# Mutating a nanobody against a CPCC family cysteine-rich protein

The target is a CPCC family cysteine-rich protein from Flavobacteriaceae.

Target sequence: MRERKTFDTSKLSKEDLRLLESFHNRRRRINSFISKNDLKLTTCPGCGFPTFTEDWFHEICGVCNWQNDGQDDPHADEVWGGPNYKLSLTENRLNICRTLEEKSKALNGVAMQDPNEIMDVLKAHQKRMDSFDDDKMMNALRDDPIWEEWTKARKEVLNDLIKR

Starting nanobody, numbered sequentially along the chain: QVQLQESGGGLEQPGGSLRLSCATSGVTRPFYTVGWYRQAPGKQRELVATFIPGGEIEYADFVEGRFTISRDNAKNTVYLQMNGLRPEDTAVYYCHAAVEPEDGFAYRSYWGQGTQVTVSS

Predicted complex (target, then binder):
């Protein structure tokens, strides 16, 4: 009988638990904001930001790259495979929280908490990514410098989510 | 409407080769990723090979140099050349693409219906 692969939570440090609590606090705050304003958005179970539509199945988060497969909190420690390969939700949440903390230190700021400011960042980021020419992107060869420009722009969202 | 259609699966002997094709249509935005996954009976779906942003390629460890992903933009087709086939490669192989959003903050994921690969002695 084959055992189900799970992320081992028995050795999470106090710092790891604090980071996971910060994820849950952010997600609850944004979920409350979504509900209060009747927005047609769903928070990503991997990073807590409001990146998914109500038709979220198989969407890929533009902030953390979690590919939504229906996995969420009762099963966050499990590895379901597929598009997320060996990654559990718990592991993804920790990775994003650590990245935000590292960027906060590097930029001398704090991770953004206000859902209105977060929405403004996400909308600005969408405009930034839309500025890339679709025909050029679709026809670009692997060596085209547009890929480096695109990749840099794509990663900027995590910096933008730091309030300085 | 994005559509992915796989072909090229079949029955092969150990050590043999197969070439899978994924014809893509209806794509109006750039691919974020496009590639291949597989699912054997009773197992989770797993990555085989994919193009990632920048034209880079990611292979699963179990590929061990036996499979090669490629694409032909003129034909809108992604290929998986499978050499040195083993019985454990028996699975349904799925084409997968993630496409840049037209609006919103998430990429849209699409799957083909799959093509069966069977390797038996």
């Amino acid at each position: 009988m084959r055992e189900r692969k799970t992320f081992d939570t028995s050795k999470l440090s106090k710092e790891d638990l604090r980071l996971l609590e910060s994820f849950h606090n952010r997600r609850r705050r944004i979920n409350s904001f979504i509900s209060k304003n009747d927005l047609k958005l769903t928070t990503c179970p991997g990073c807590g930001f409001p990146t998914f539509t109500e038709d979220w199945f198989h969407e890929i988060c533009g902030v953390c790259n979690w590919q939504n497969d229906g996995q969420d909190d009762p099963h966050a420690d499990e590895v379901w495979g597929g598009p997320n390969y060996k990654l559990s939700l718990t592991e993804n949440r920790l990775n994003i929280c650590r990245t935000l903390e590292e960027k906060s230190k590097a930029l001398n700021g704090v991770a953004m908490q206000d859902p209105n400011e977060i929405m403004d960042v996400l909308k600005a980021h969408q405009k930034r990514m839309d500025s890339f020419d679709d025909d050029k992107m679709m026809n670009a060869l692997r060596d085209d410098p547009i890929w480096e420009e695109w990749t840099k722009a794509r990663k900027e969202v995590l910096n933008d989510l730091i309030k300085r | 409407q994005v559509q992915l259609q796989e072909s090229g699966g079949g029955l092969e002997q150990p050590g043999g080769s197969l070439r899978l094709s994924c014809a893509t249509s209806g794509v109006t935005r750039p691919f974020y990723t496009v590639g291949w996954y597989r699912q054997a009976p009773g197992k989770q779906r797993e990555l085989v090979a994919t193009f990632i942003p920048g034209g880079e390629i990611e292979y699963a460890d179990f590929v061990e140099g036996r499979f090669t992903i490629s694409r032909d933009n003129a034909k809108n087709t992604v290929y998986l050349q499978m050499n040195g086939l083993r019985p454990e490669d028996t699975a349904v192989y799925y084409c997968h693409a993630a496409v840049e959003p037209e609006d919103g903050f998430a990429y849209r994921s699409y799957w083909g219906q799959g093509t069966q690969v069977t390797v038996s002695s």

All structures and effects on binding described here are computed, and none has been tested by experiment.

## A98L/P101E

The first parent sequence is the starting nanobody. Its CDR3 residues A98 and P101 only graze the target, at I60 and D130 respectively. The mutant scores far below the parent, and no reliable binding pose emerges. Leucine may be too bulky, or glutamate may be repelled by target D130, but the two effects cannot be separated.

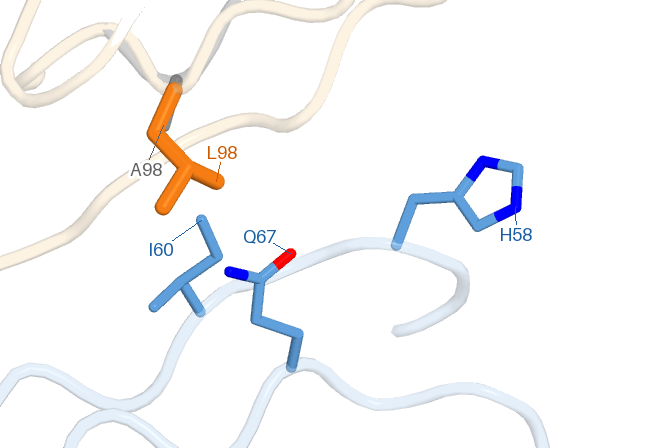
A98L is overlaid on the parent's pose near target H58, I60 and Q67, with the old side chain gray, the new one orange and target residues blue. Only one of the repeated predictions is pictured each time, with dashes for its possible hydrogen bonds; the text counts only contacts that most of the models share.

## Y32L/G54S

In CDR1, Y32 rests against target W150 and hydrogen-bonds to target N65, while G54 in CDR2 brushes target R142 and W147. The predicted effect is negative. L32 keeps the W150 contact but has no hydroxyl for N65, and S54 adds no firm contact. The missing bond is a plausible cause, though neither mutation is tried alone.

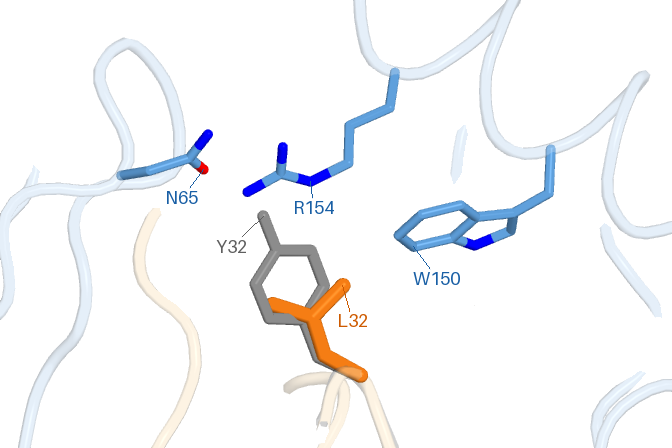
Y32L is shown with target N65, W150 and R154.

## A106T

A106 in CDR3 sits against target F52 and E59. Threonine brings a large predicted loss, and the model cannot place the nanobody with confidence. Threonine branches at its first side-chain carbon, so it may need more room than this site offers.

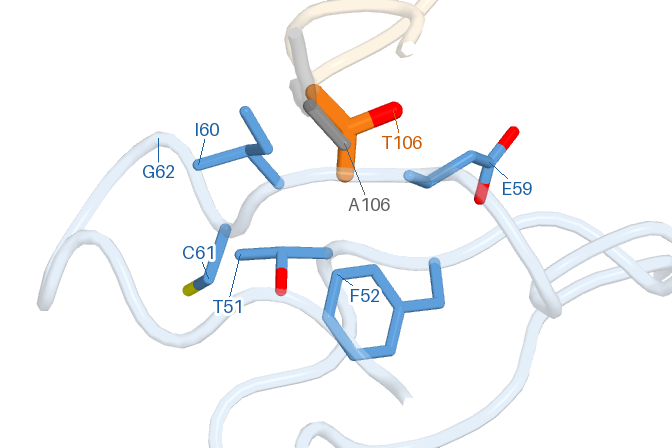
A106T is shown among target T51, F52 and E59 through G62.

## A106S

Serine now replaces the same alanine beside target F52 and E59. This mutant comes out ahead in the prediction. S106 retains both contacts and adds hydrogen bonds to target E59 and, through both its backbone and its side chain, to the backbone of target T51. Elsewhere, nanobody Y32 and W111 pick up target I60 and F57, while framework Q44 and R45 lose hydrogen bonds.

Serine probably suits the site because it supplies a hydroxyl without threonine's extra methyl group. A106S joins the parent sequence.

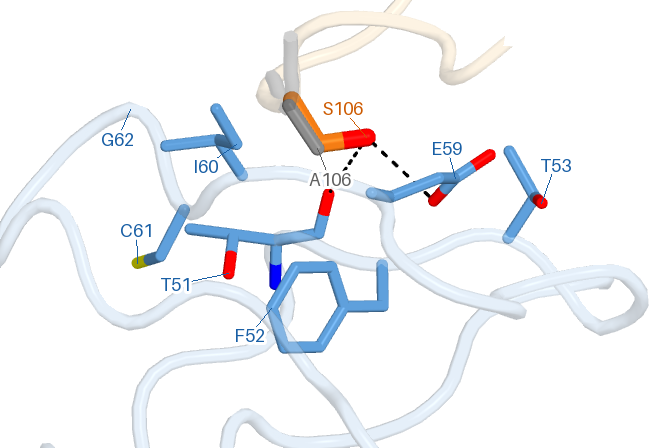
A106S is shown among target T51 through T53 and E59 through G62.

## P101D

P101 in CDR3 has only a glancing contact with target D130. Predicted affinity falls sharply with aspartate, and no dependable pose is found. Both acidic replacements at this position accompany large losses, so the loop may need proline's rigidity, or may not tolerate more negative charge near target D130.

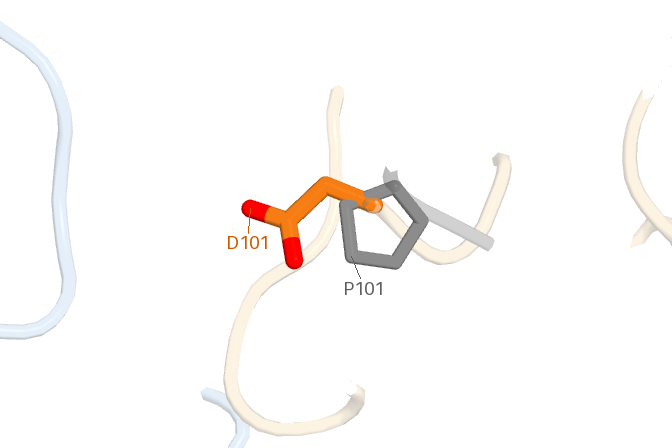
P101D is overlaid on the parent's pose, with no target residue close enough to be drawn.

## S109G

S109 in CDR3 lies against target H58 and hydrogen-bonds to its backbone. The glycine mutant scores below the parent. G109 only skims target H58 and E59, and nanobody W111 loses target F57, although Y107 regains a contact with target G62. Removing the side chain and loosening the backbone probably weakens the hold on this target strand.

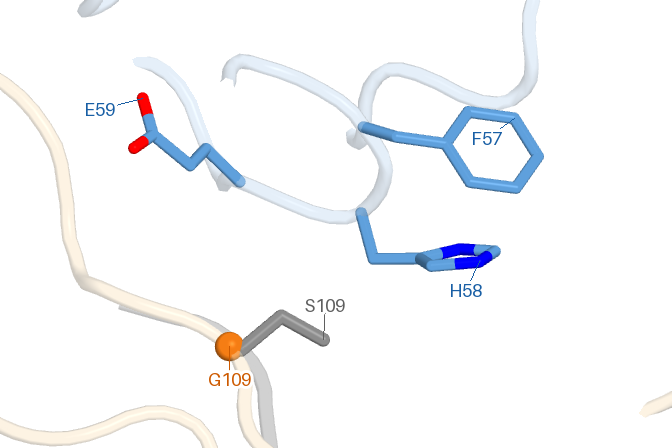
S109G is shown with target F57, H58 and E59.

## E102P

E102 in CDR3 makes only faint contact with target Q126. The predicted effect of proline is strongly negative. P102 has no lasting target contact, the pose shifts, and salt bridges disappear between nanobody R29 and target D134 and between nanobody E56 and target R142. A second proline directly after P101 may force the loop into a different shape.

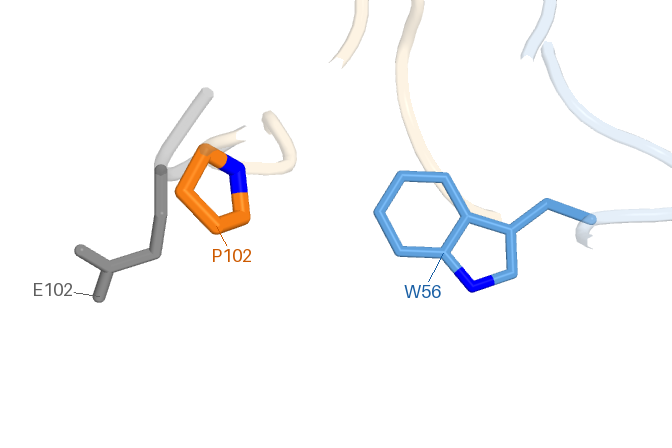
E102P is shown with target W56.

## P30F/S106I

P30 in CDR1 nestles against target D134, M137 and M138, while S106 in CDR3 hydrogen-bonds to target T51 and E59. The pair comes out far behind in the prediction, with no trustworthy pose. Isoleucine removes the hydroxyl and is branched like threonine, which fits the idea of a cramped site at 106. F30 may also contribute.

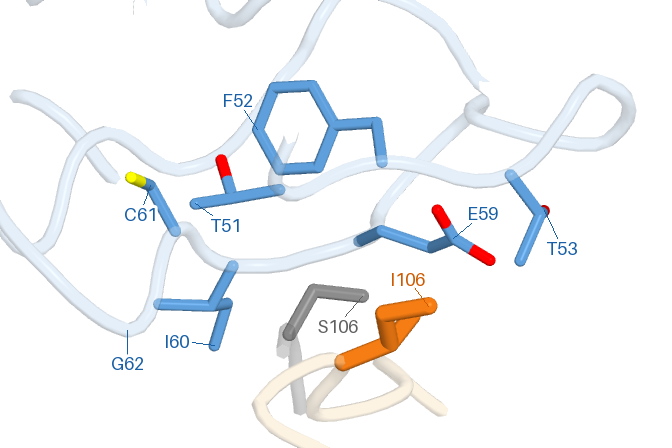
S106I is shown among target T51 through T53 and E59 through G62.

## Y107T/R108Y

In CDR3, Y107 pairs its backbone with target I60, leans on I60 and R154, and hydrogen-bonds to R154. Its neighbor R108 forms a salt bridge with target E59. The result is a large predicted loss.

T107 keeps only the backbone bond, and Y108 trades the salt bridge for contact with target T53. Nanobody E100 also loses its hydrogen bond to target W150. Backbone pairing alone seems insufficient here, though the ring and the charge are removed together and either could matter more.

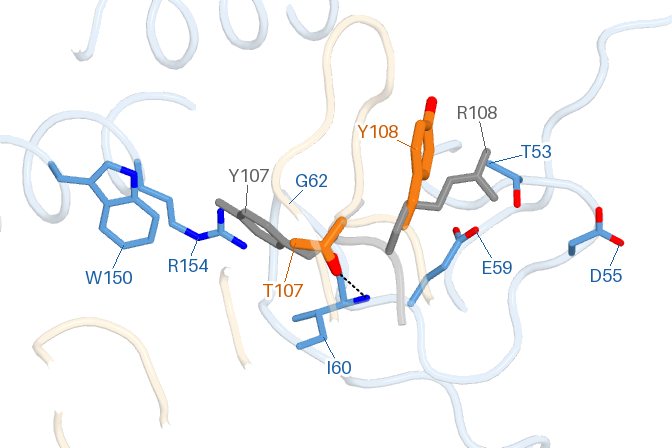
Y107T/R108Y is shown with target T53, D55, E59, I60, G62, W150 and R154.

## G54R

G54 in CDR2 lies at the edge of contact with target R142 and W147. With arginine, predicted affinity rises. R54 lies against both residues and hydrogen-bonds to the backbone of R142, while framework D61 gains contact with target Y85.

Arginine's long side chain can probably cover a surface that glycine and serine hardly reach. Because the bond is to the backbone, it need not meet the like charge of target R142 head-on. G54R is carried forward with A106S.

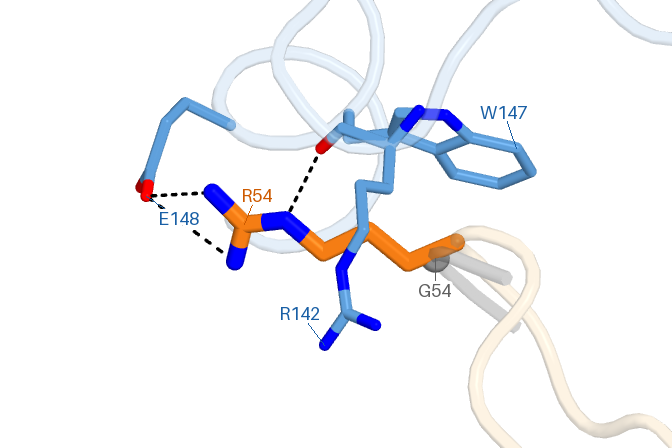
G54R is shown with target R142, W147 and E148.

## P30L/E102S

P30 in CDR1 touches target D134, M137 and M138, and in the current parent E102 in CDR3 has a backbone hydrogen bond to target Q126. The mutant scores below the parent. L30 retains only M138, and S102 just skims target T53, E59 and Q126. Nanobody R54 also loses its bond to target R142. The interface appears to loosen in several places, but this pair alone cannot show which mutation is responsible.

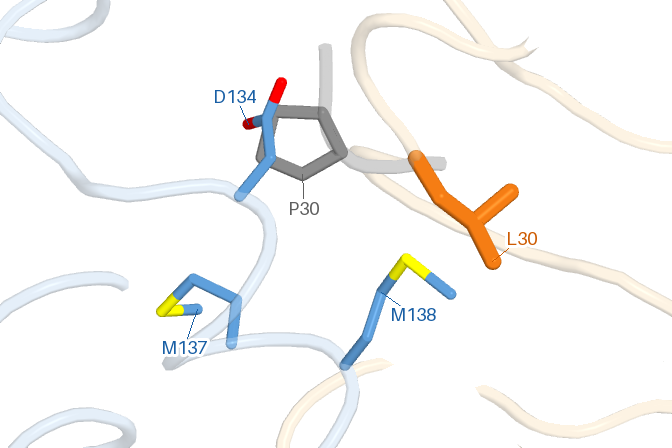
P30L is shown with target D134, M137 and M138.

## E102S

Here only E102 changes, the residue whose backbone bonds to target Q126. Predicted affinity falls steeply. S102 holds no persistent target contact, and nanobody R54 no longer rests against target R142.

Since both proline and serine fare poorly, glutamate may help set the loop's shape, although its sparse contacts do not explain so large an effect. The milder loss with P30L/E102S hints that L30 partly compensates.

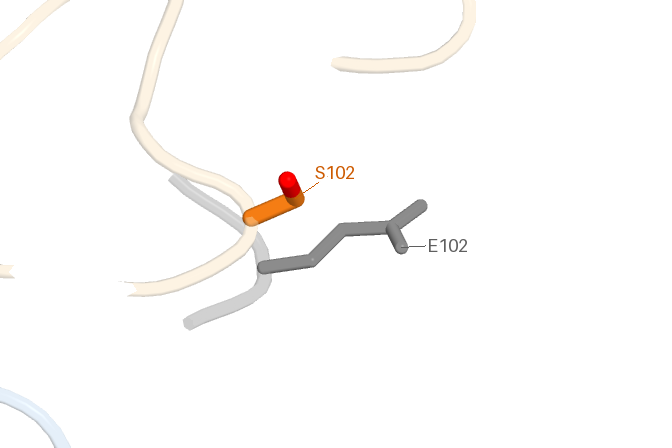
E102S is shown with no target residue close enough to be drawn.

## E100R/G104A

In CDR3, E100 hydrogen-bonds to target W150 and G104 grazes target Q126. The mutant comes out behind in the prediction. R100 gives up W150 for contact with target M129 and a salt bridge to target D130, while A104 remains marginal.

Nanobody D103 gains a backbone bond to D130 but also brings its own negative charge close to it, and nanobody A98 loses target I60. These costs, or alanine's restriction of the loop, may outweigh the new salt bridge.

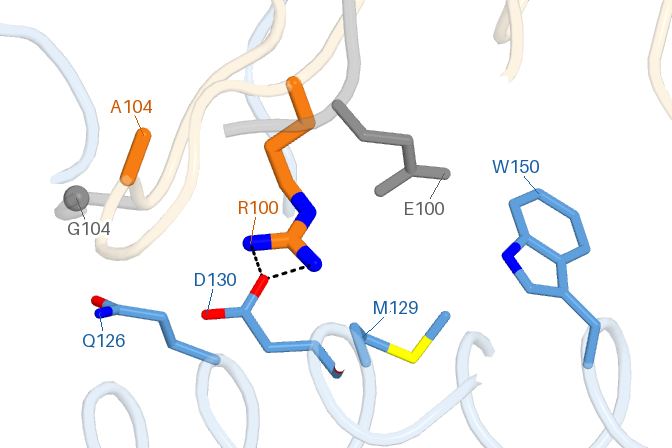
E100R/G104A is shown with target Q126, M129, D130 and W150.

## D103A

D103 in CDR3 only brushes target Q126. Alanine gives a large predicted loss. A103 makes no consistent target contact, nanobody R54 loses its hold on target R142, and framework Y37 loses a hydrogen bond to target Q67. The direct contacts of D103 do not account for this, so the aspartate may instead support the loop's conformation.

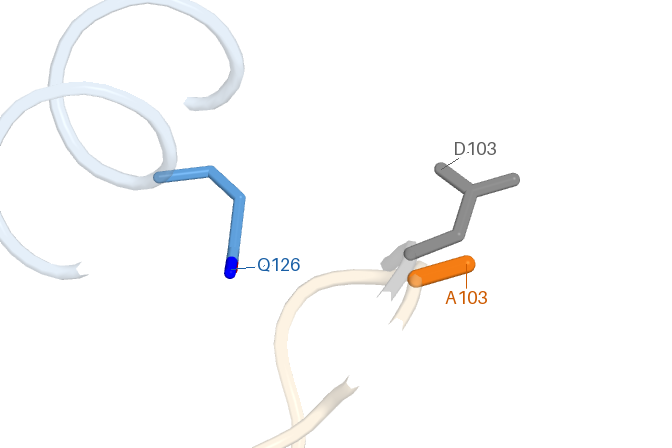
D103A is shown with target Q126.

## R54L/G55R

In CDR2, R54 lies against target R142 and W147 and bonds to the R142 backbone, while G55 has no regular partner on the target. The mutant scores far below the parent.

L54 touches target W147, E148 and T151, and R55 meets target R142 and D143, with a backbone hydrogen bond to R142. Nanobody F51, P53 and I57 also gain contacts, so the contacts offer no clear explanation. Losing arginine at 54 or the flexibility of glycine at 55 may be costly.

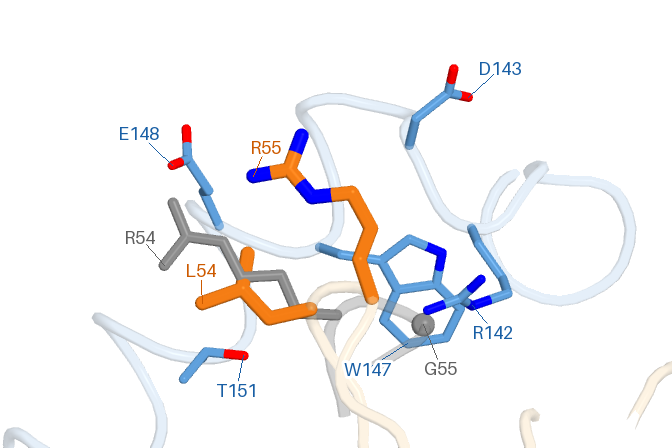
R54L/G55R is shown with target R142, D143, W147, E148 and T151, with the parent overlaid on the mutant's pose.

## R29Y/Y32D

In CDR1, R29 forms salt bridges with target D130 and D134. In this parent, Y32 touches target I60, W150 and R154 and hydrogen-bonds to N65 and R154. The predicted effect is strongly negative, and the model settles on no convincing complex. The pair removes a positive charge facing two aspartates and buries less surface at 32 while adding a negative charge. Either could plausibly undermine CDR1.

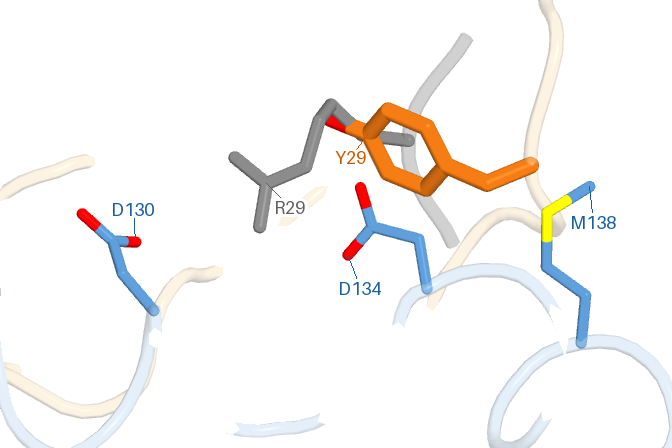
R29Y is overlaid on the parent's pose near target D130, D134 and M138.

## P30K/F105H

P30 in CDR1 sits against target D134, M137 and M138. F105 in CDR3 fits among target T51, M119, L122, K123 and Q126, and its backbone pairs with target G62. Predicted affinity falls a long way, leaving no credible pose. Both mutations put polar side chains against substantially nonpolar surfaces, which is a likely cost, although their shares are unknown.

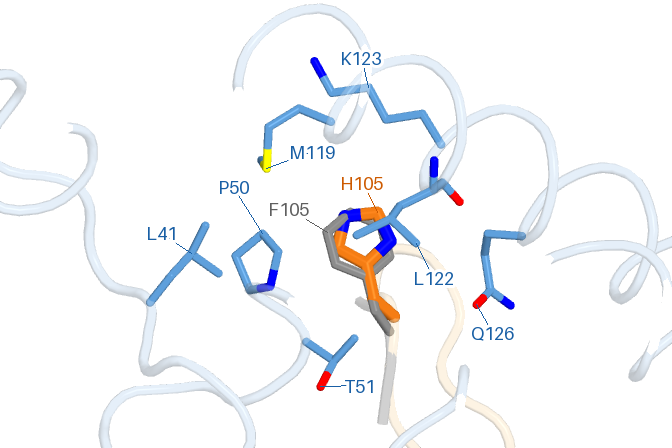
F105H is shown among target L41, P50, T51, M119, L122, K123 and Q126.

## P30L/Y107F

P30 in CDR1 again starts against target D134, M137 and M138. Y107 in CDR3 pairs its backbone with target I60, touches I60 and R154, and hydrogen-bonds to R154. Together the mutations yield a predicted gain.

L30 contacts target M137, M138 and W150, and its backbone hydrogen-bonds to D134, a bond that proline, lacking an amide hydrogen, cannot donate. F107 loses the bond to R154 but keeps the ring contacts and backbone pairing. Nearby, nanobody E100 switches its hydrogen bond from target W150 to Q126, approaching the like charge of D130, and P101 settles against Q126.

Leucine may fill the nonpolar patch better, and the ring at 107 seems more important than its hydroxyl. Neither mutation is tested alone, so the credit belongs to the pair, and both are kept.

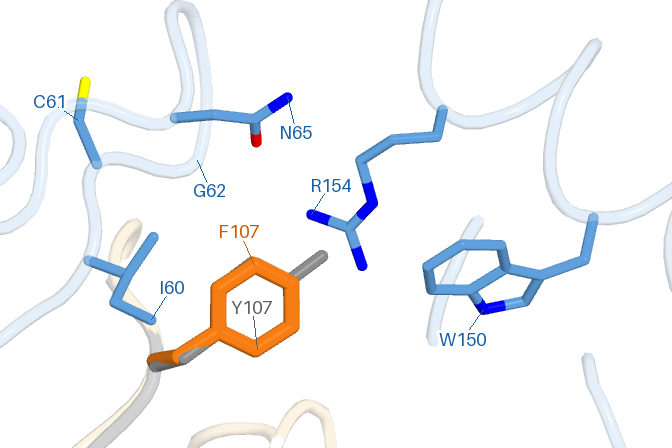
Y107F is shown with target I60, C61, G62, N65, W150 and R154.

## The final sequence

The best design overall is P30L/G54R/A106S/Y107F. It scores far above the starting nanobody in the prediction, and its interface is modeled with confidence.

Final nanobody: QVQLQESGGGLEQPGGSLRLSCATSGVTRLFYTVGWYRQAPGKQRELVATFIPRGEIEYADFVEGRFTISRDNAKNTVYLQMNGLRPEDTAVYYCHAAVEPEDGFSFRSYWGQGTQVTVSS

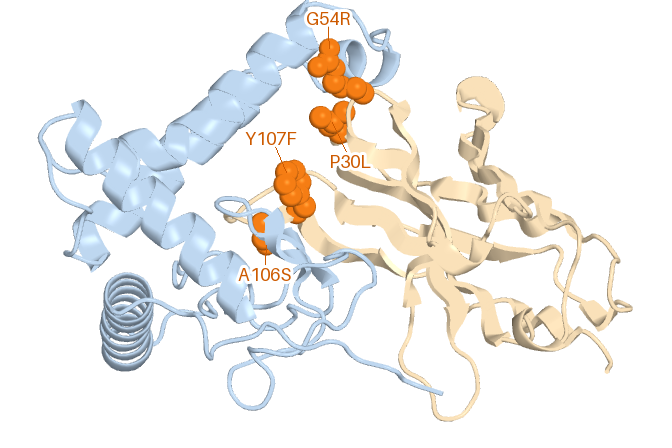
The final complex is shown with the target pale blue, the nanobody pale orange and the mutated side chains as orange spheres.

## What this target wants from a binder

The predictions favor an interface centered on nanobody residues 105 to 109, which run along the target's F57 to G62 segment. Position 105 places phenylalanine against target M119 and L122, and 106 does best with a small, unbranched serine that bonds to target T51 and E59. An aromatic ring at 107 covers target I60 and R154, arginine at 108 pairs with target E59, and serine at 109 holds the target's backbone. Of these, only 106 and 109 are probed by single mutations.

Around this core, the models favor nanobody R29 facing target D130 and D134, L30 against target M137 and M138, and Y32 against target I60 and W150, though all this evidence comes from paired mutations. A single mutation supports nanobody R54, which in the final model lies on target W147, bonds to the R142 backbone and forms a salt bridge with E148.

The predictions argue against branched side chains at nanobody position 106, glycine at 109 and, less certainly, polar replacements at 30 and 105. They also favor leaving nanobody P101, E102 and D103 intact: these residues touch the target only lightly, yet every single mutation tried among them brings a large predicted loss.